# Editing an antibody Fv against LsrG

The target is LsrG from Thalassoglobus, an autoinducer 2-degrading protein, though the sequence here may represent just one domain. The site spans a helical stretch, the strand that follows it and nearby loop residues, mixing nonpolar and charged side chains.

Target sequence: MFIVTVNFKAKPDKIEEFREAILFQAKSSRDNEAGCQQFDVVISQDDPSRFFVYEIYDDAAAFEVHKNSPHSAITGERVPDLIEERDLQIWTKIDG

Starting Fv: VH: QVQLVQSGAEVKKPGASVKLSCKASGFSLRYSYISWVRQAPGQGLEWMGEIDLGDGETNYAQKFQGRVTITADTSTSTAYMELSSLRSEDTAVYYCARRPGFKDRFGNKTRGIGFSSWGQGTLVTVSS VL: DIQMTQSPSSLSASVGDKVTITCHASQGISFWLAWYQQKPGKAPKPLIYAASALQSGVPSRFSGGGSGADYTLTISSLQPEDFATYYCQQSDSEPFTFGQGTKVEIK

Backbone model:
């Protein structure tokens, strides 16, 4: 399994717009990408501007399909102006 | 509100250099590319190169490699384009244009979304 | 470099007409195509990115379509303010390249 995590910090005055954009991405990936197994968006209990995204793909090729999907292009146009920070990490599952 | 404000018109002789500026506001510098695109009189649009405002990395069209230098000063939110060894064929309106984007951990850019905002353009006239 | 060819080079149409402009890439560009409107003396205005995604603030009479190497821009009901030159641009690979333009005249 190919696991991706993303930490975001939204701009304070853009939190609701960012929430809308990332939830659109999550729903679109779950609905339209056969290789997307899971796409969770959570918020920090302590800082409403901090979001964590947890994504599971079949393999690296499925993540490439995700990055090259029309809904990902829409998100890629919207998100850069809504955030202060973005940290994407890629993981390999080592159990099971 | 995203804005790109360019420096004023320039008149140059062949062989000279020109350095144009593009002051950016209203978007995240960290997740933006500034491209330079030119348009000769009565002609179409031609991409010259771009700079990643986050880390200063540049990419140039091969046609302009060696003549174009694109730089940025993040403290003033300003990108610059310098074109050397000017010829009459370089007479054009020069636009700066913003492309939003990210890089992955290997330095690969997100695929191009296109140019979401454009400066007003700067006319450069090269005549003897 | 990927060559972009637009058709037609120019056209005349009446207010209310449906106008279609085509853009052909010399190789497949997936859906990484943008459309711009340019009026005389003005910078290009973004209309569409990713083949069919409408830029913010662009009227819904504009739409884009296509895939692979062949793309279209459609204006469903031409308005007087739509007199302009339209450019397609591939954003799949550097150098980013533009079509030669299509001039739309309203009669």

Numbering is sequential along each chain, and residues without a heavy-chain or light-chain label belong to the target. All structures and binding effects described here are computed; none is measured. Each variant is built on the working design, the best so far, and compared with it.

## Light-chain F31Y and Y49H

This pair, in CDR-L1 and the framework respectively, is expected to reduce affinity. Light-chain F31 lies against N68, S69 and P70, whereas tyrosine keeps only P70. Histidine at light-chain 49 retains E77 but loses I74. New contacts from heavy-chain R111 to N68 and light-chain W32 to S69 and P70 apparently cannot compensate. Both edits add polarity near nonpolar surface, a plausible cost, and neither is kept.

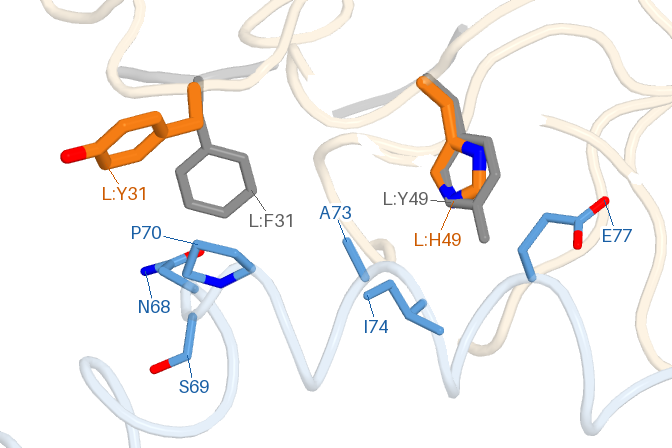
Light-chain Y49H and F31Y near N68, P70, I74 and E77, with old side chains gray, new ones orange and target residues blue. Each close-up shows one of several predicted models, with close polar atoms joined by dashes; a bond that most other predictions lack is treated as absent in the text.

## Heavy-chain K103W

With this CDR-H3 edit the modelled interaction gets much weaker. The lysine only grazes R86, and the tryptophan variant cannot be placed reliably on the target. So slight a contact does not explain the loss; perhaps the loop cannot accommodate the bulky ring. Lysine stays.

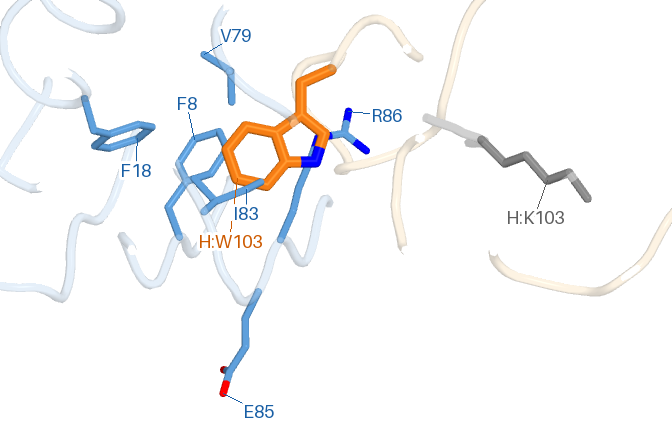
Heavy-chain K103W near I83, E85 and R86, superimposed on the working design's pose.

## Heavy-chain P100S and F102L

Predicted binding is sharply reduced by these CDR-H3 edits. The proline rests on E77 and P80, and the phenylalanine covers V79, P80, I83 and R86. The smaller replacements leave no dependable pose, possibly because they cover this largely nonpolar patch poorly. Both are dropped.

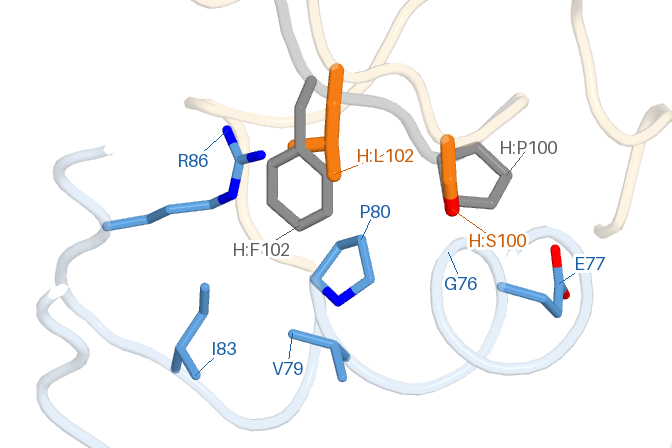
Heavy-chain F102L and P100S beside E77, V79, P80, I83 and R86.

## Heavy-chain Y31F, P100R and D104F, light-chain W32Y

Together these are expected to reduce affinity greatly. In the working design, heavy-chain Y31 in CDR-H1 lies on P80, I83 and R86 and hydrogen-bonds to the R86 backbone. Heavy-chain P100 meets E77 and P80, heavy-chain D104 in CDR-H3 brushes K67, and light-chain W32 in CDR-L1 covers A73. The variant's placement is uncertain and no single edit can be blamed, so all are set aside.

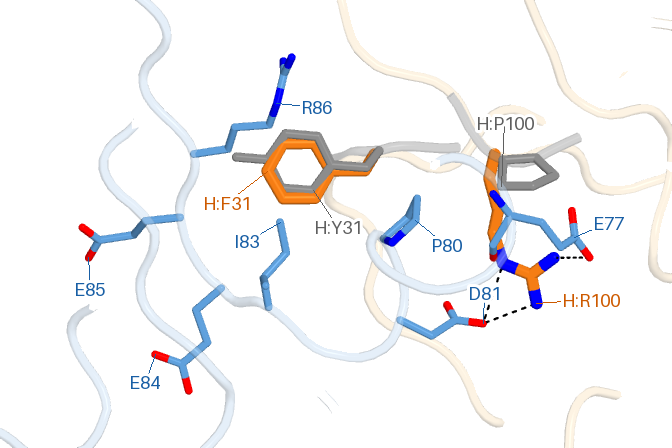
Heavy-chain Y31F and P100R with E77, P80, D81, I83 and R86.

## Heavy-chain R111F

Here the modelled interaction gets weaker. This CDR-H3 arginine makes only glancing contact with N68, and phenylalanine finds no consistent partner. A flexible, charged side chain probably suits these polar surroundings better than a ring, and the arginine remains.

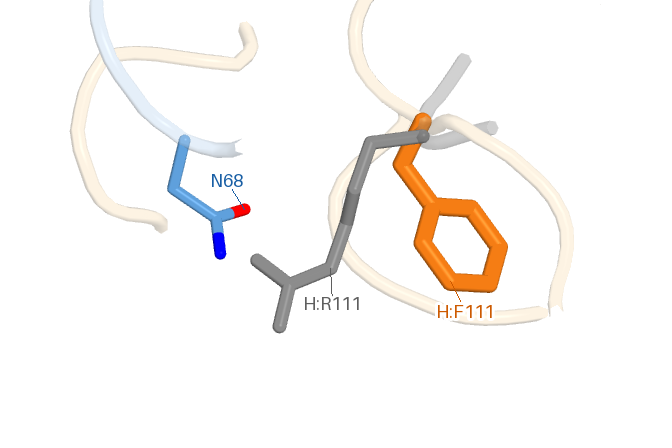
Heavy-chain R111F near N68.

## Heavy-chain R30W and Y31Q, light-chain W32Y and A50L

Predicted binding is much reduced. Heavy-chain R30 in CDR-H1 skims E84 and E85, and light-chain A50 in CDR-L2 skims A73. These gain bulk, while the rings over P80 and I83 and over A73 are removed or shrunk. Crowding or lost packing could explain why no reliable pose emerges. The working design stands.

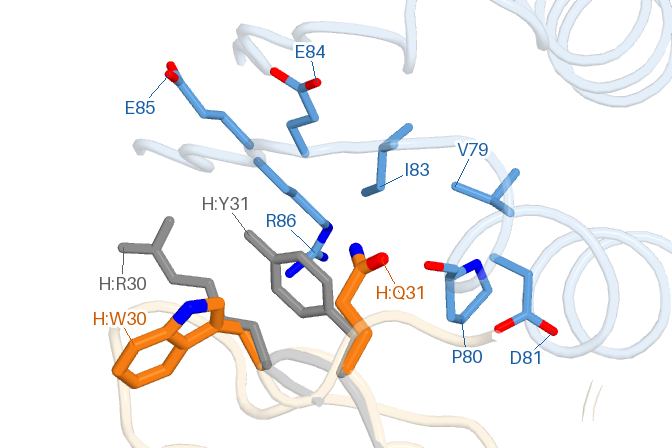
Heavy-chain Y31Q and R30W near P80, I83, E84, E85 and R86, superimposed on the working design's pose.

## Heavy-chain K109D, light-chain Y49F

These edits are expected to enhance affinity. Light-chain F49 keeps the tyrosine's contacts with I74 and E77 and adds A73, so losing the hydroxyl may let the ring settle on this nonpolar helix face. Heavy-chain 109, in CDR-H3, has no lasting target contact before or after, though nearby heavy-chain F106 now reaches I90. The credit cannot be divided, and both edits enter the working design.

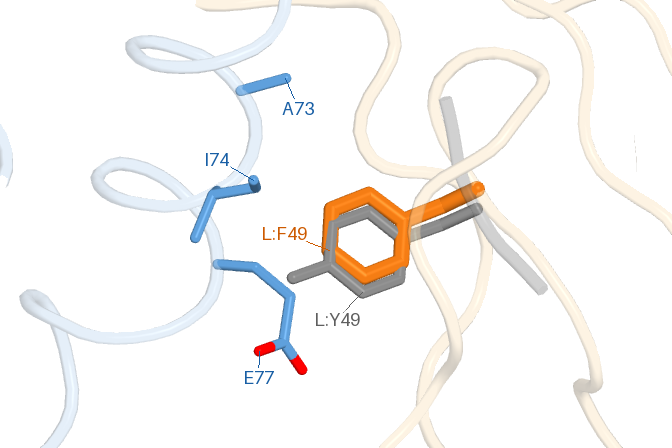
Light-chain Y49F beside A73, I74 and E77.

## Heavy-chain I113P

On its own, this CDR-H3 edit reduces predicted binding. Isoleucine spans A73, G76 and E77, while proline touches only E77. The lost cover over the small helix residues may be the cost in this setting, and the edit is not adopted.

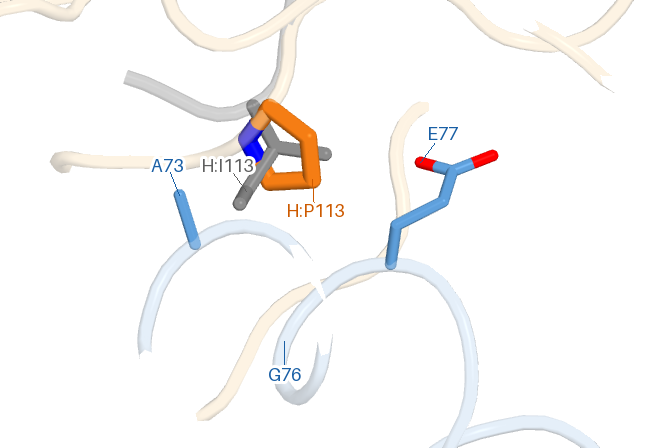
Heavy-chain I113P with A73, G76 and E77.

## Heavy-chain S28D, G101T, F102W and S116R

The modelled interaction gets far weaker. Heavy-chain S28 in CDR-H1 makes a backbone hydrogen bond to D81, so aspartate would bring like charges together. In CDR-H3, heavy-chain G101 and S116 lightly touch P80 and E77 respectively, and heavy-chain F102 occupies the V79 and I83 patch; all become larger. With no trustworthy pose, repulsion and crowding remain guesses. Nothing is carried forward.

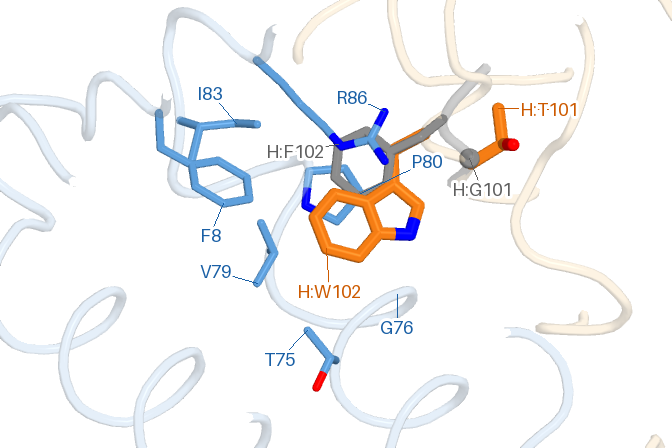
Heavy-chain F102W and G101T near V79, P80, I83 and R86.

## Heavy-chain R105Q, light-chain F49L

A large reduction in affinity is expected from this pair. Heavy-chain R105 in CDR-H3 lies along Q89, and light-chain F49 covers A73, I74 and E77. The variant has no convincing placement, perhaps because glutamine lacks the reach or charge, or leucine the flat surface. Both are discarded.

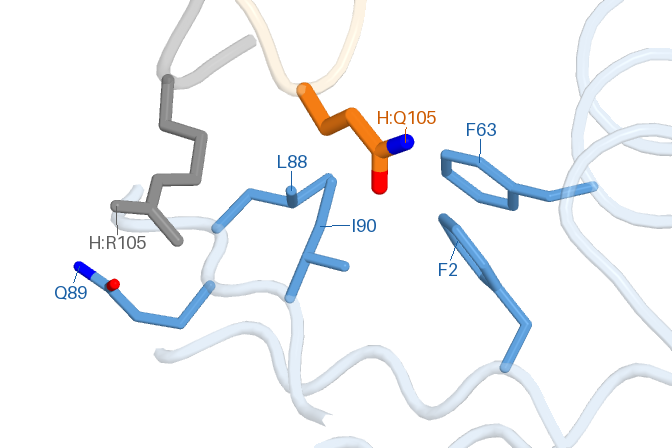
Heavy-chain R105Q near L88, Q89 and I90, superimposed on the working design's pose.

## Heavy-chain R105T and I113G, light-chain F31V and W32F

Predicted binding falls steeply. Heavy-chain T105 touches L88 instead of Q89, and heavy-chain G113 gives up A73 and G76, hardly reaching E77. Light-chain V31 keeps only P70. Light-chain F32 still meets N68 and A73 but lacks the ring NH for tryptophan's hydrogen bond to N68. Shrinking so many side chains probably leaves the interface underfilled, and the working design is unchanged.

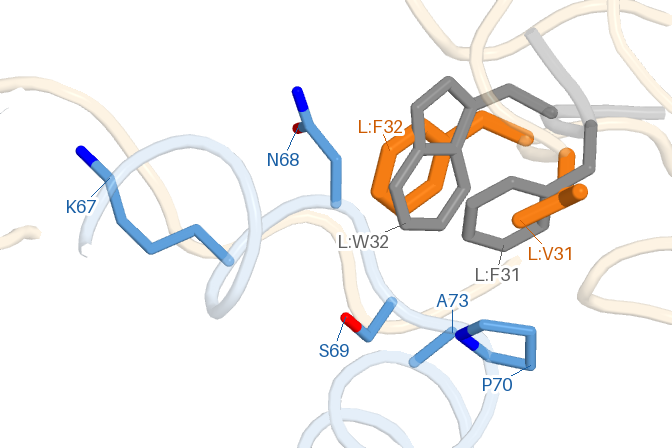
Light-chain W32F and F31V beside N68, S69, P70 and A73.

## Heavy-chain P100K

With this single edit the modelled interaction gets stronger. Lysine preserves the proline's packing against E77 and P80, then adds salt bridges to E77 and D81 and a hydrogen bond to the E77 backbone. Its hydrocarbon stem seems to replace the ring while its amine reaches acids a helical turn apart. Arginine here did poorly, but alongside other edits, so that comparison is unresolved. Lysine joins the working design.

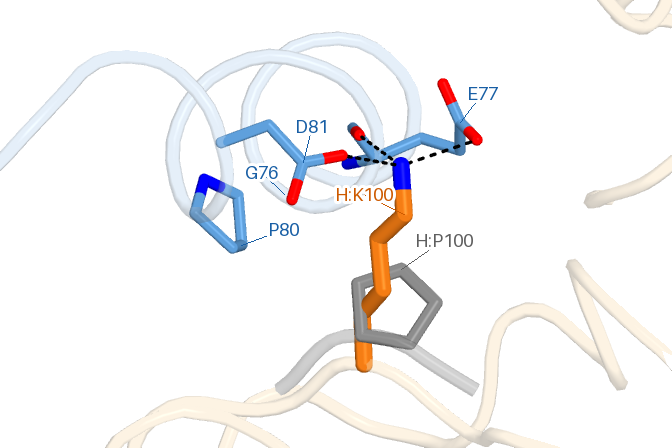
Heavy-chain P100K with E77, P80 and D81.

## Heavy-chain R111K, light-chain Q55L

These are expected to reduce affinity severely, and the pose becomes unreliable. Heavy-chain R111 has only its faint contact with N68, but light-chain Q55 in CDR-L2 hydrogen-bonds to E77. Leucine cannot do so and may leave the acid poorly satisfied, although the lysine could also contribute. Neither is retained.

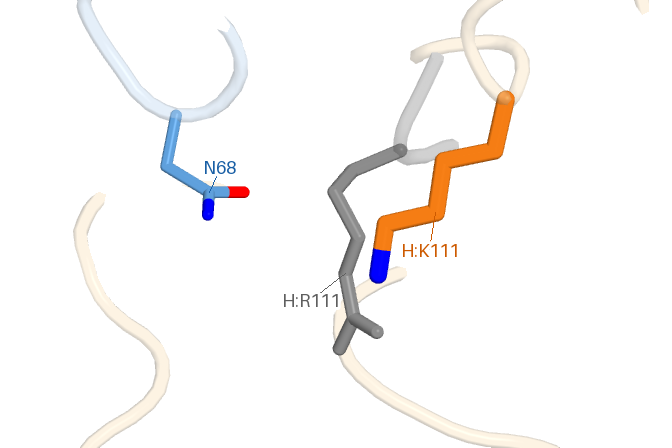
Heavy-chain R111K near N68, superimposed on the working design's pose.

## Heavy-chain Y31T and R98F, light-chain F31Y and F49N

Predicted binding is greatly reduced. The edits remove the CDR-H3 salt bridge from heavy-chain R98 to D81, strip the rings from P80 and I83 and from I74 and E77, and add a hydroxyl near P70. Any of these might account for the uncertain placement, and the variant is dropped.

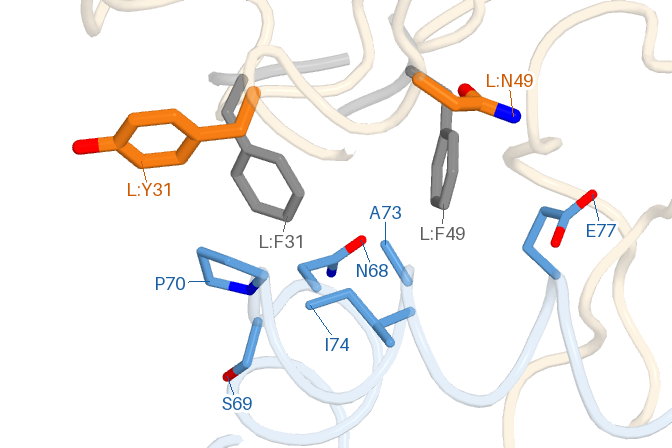
Light-chain F31Y and F49N near N68, P70, I74 and E77, superimposed on the working design's pose.

## Heavy-chain Y31N, R98K, F102Y and R111F

The modelled interaction gets much weaker, with no well-defined pose. Heavy-chain 31 and 102 share the P80 and I83 patch, and both become more polar, which probably suits it badly. The partner of D81 also shortens, and the arginine near N68 takes an edit already unfavorable alone. None is kept.

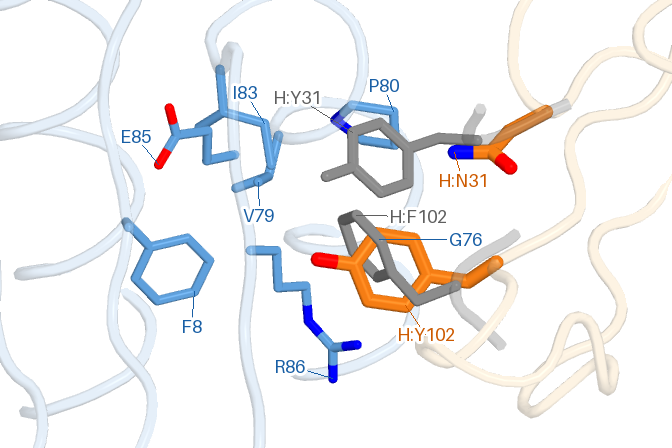
Heavy-chain F102Y and Y31N around V79, P80, I83 and R86.

## Heavy-chain Y31F, G107T and I113P, light-chain F31L

Predicted binding is improved, and the whole set enters the working design. Heavy-chain F31 loses the hydrogen bond to the R86 backbone but keeps P80, I83 and R86 and extends to E84 and E85. Heavy-chain P113 retains only E77, light-chain L31 retains only P70, and light-chain W32 loses its packing against N68.

Heavy-chain 107, in CDR-H3, has no persistent contact as glycine or threonine. Yet heavy-chain F106 gains L88 and Q89, and heavy-chain R111 forms a salt bridge with E64, suggesting that the loop sits differently. Heavy-chain I113P was unfavorable alone, so it either depends on context or is outweighed here.

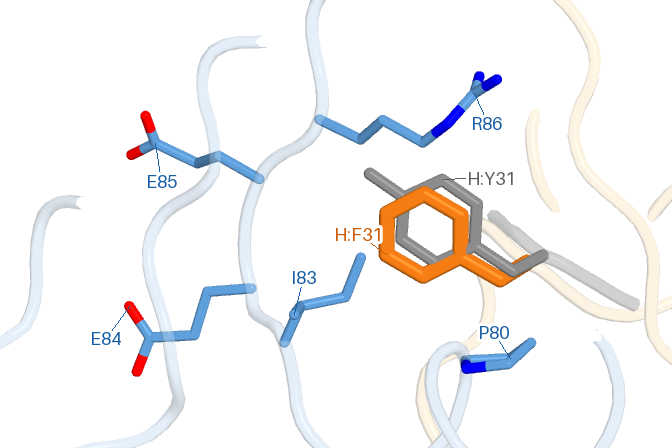
Heavy-chain Y31F beside P80, I83, E84, E85 and R86.

## Heavy-chain F106W

Predicted binding is essentially unchanged. Tryptophan covers L88, Q89 and I90 as phenylalanine does, adding hydrogen bonds to the L88 backbone and to Q89, while light-chain S30 picks up N68. The new bonds may merely replace bonds to water. Phenylalanine stays.

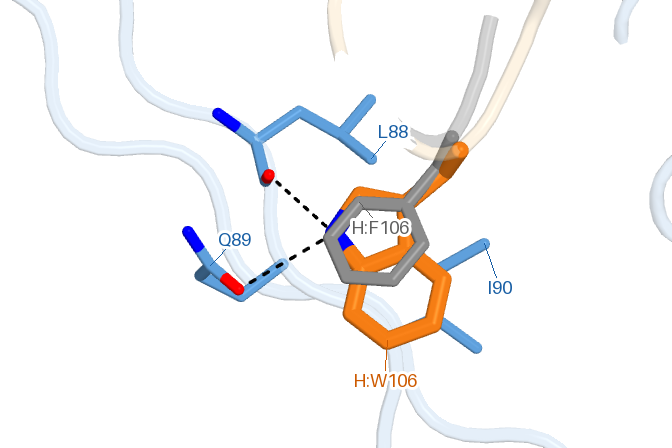
Heavy-chain F106W with L88, Q89 and I90.

## Light-chain L31F

Restoring the phenylalanine is expected to reduce affinity. It regains N68 and S69 alongside P70, so the contacts do not explain the result. The comparison does isolate leucine as the preferred residue in this background, and it is retained.

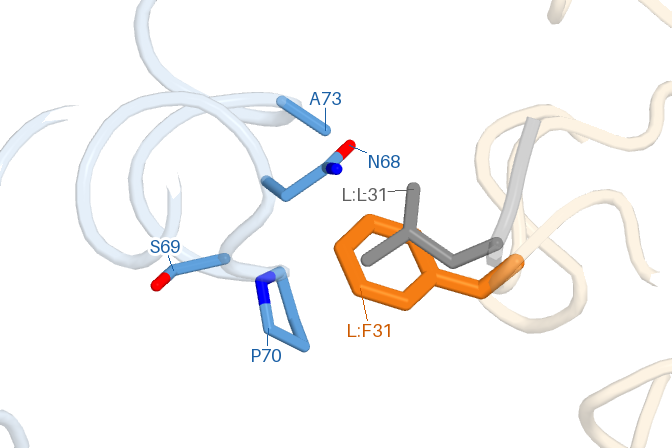
Light-chain L31F with N68, S69, P70 and A73.

## What the target wants from a binder

The best design carries heavy-chain Y31F, P100K, G107T, K109D and I113P with light-chain F31L and Y49F. Its interface is modelled with confidence, and its predicted binding is far better than that of the starting Fv.

Final Fv: VH: QVQLVQSGAEVKKPGASVKLSCKASGFSLRFSYISWVRQAPGQGLEWMGEIDLGDGETNYAQKFQGRVTITADTSTSTAYMELSSLRSEDTAVYYCARRKGFKDRFTNDTRGPGFSSWGQGTLVTVSS VL: DIQMTQSPSSLSASVGDKVTITCHASQGISLWLAWYQQKPGKAPKPLIFAASALQSGVPSRFSGGGSGADYTLTISSLQPEDFATYYCQQSDSEPFTFGQGTKVEIK

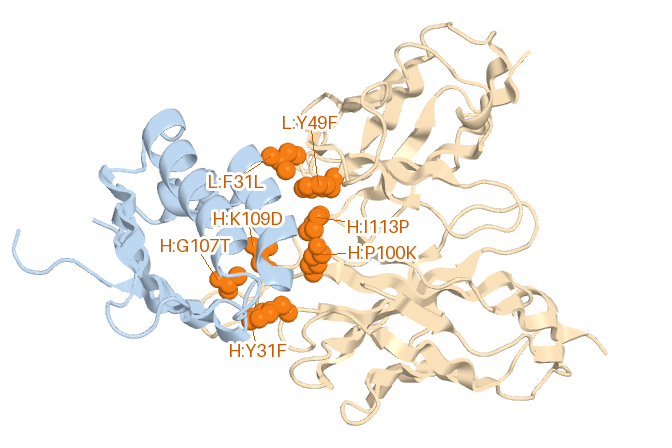
The whole final complex, with the target pale blue, the binder pale orange and side chains that differ from the start as orange spheres.

The predictions favor positive charge and hydrogen-bond donors around E77 and D81, supplied by heavy-chain K100 and R98 and light-chain Q55. The lysine has the clearest support, having been tested alone. They also favor nonpolar rings on the neighboring surfaces: heavy-chain F31 and F102 over P80, I83 and R86, light-chain F49 over I74, and light-chain W32 over A73, where it also hydrogen-bonds to N68.

Toward the edges, the predictions favor leucine at light-chain 31 against P70, and accept phenylalanine or tryptophan at heavy-chain 106 on L88 to I90. Polar partners complete the site, with heavy-chain R111 meeting E64 and N68 despite nearby K67, heavy-chain D104 pairing with R86, heavy-chain R105 with Q89 and heavy-chain S28 with K11.

They argue against tryptophan at heavy-chain 103 and phenylalanine at heavy-chain 111. Less certainly, since those edits came in groups, they disfavor replacing heavy-chain F102, losing the ring at heavy-chain 31, putting small or polar residues at light-chain 49, or removing the partners of E77 and D81.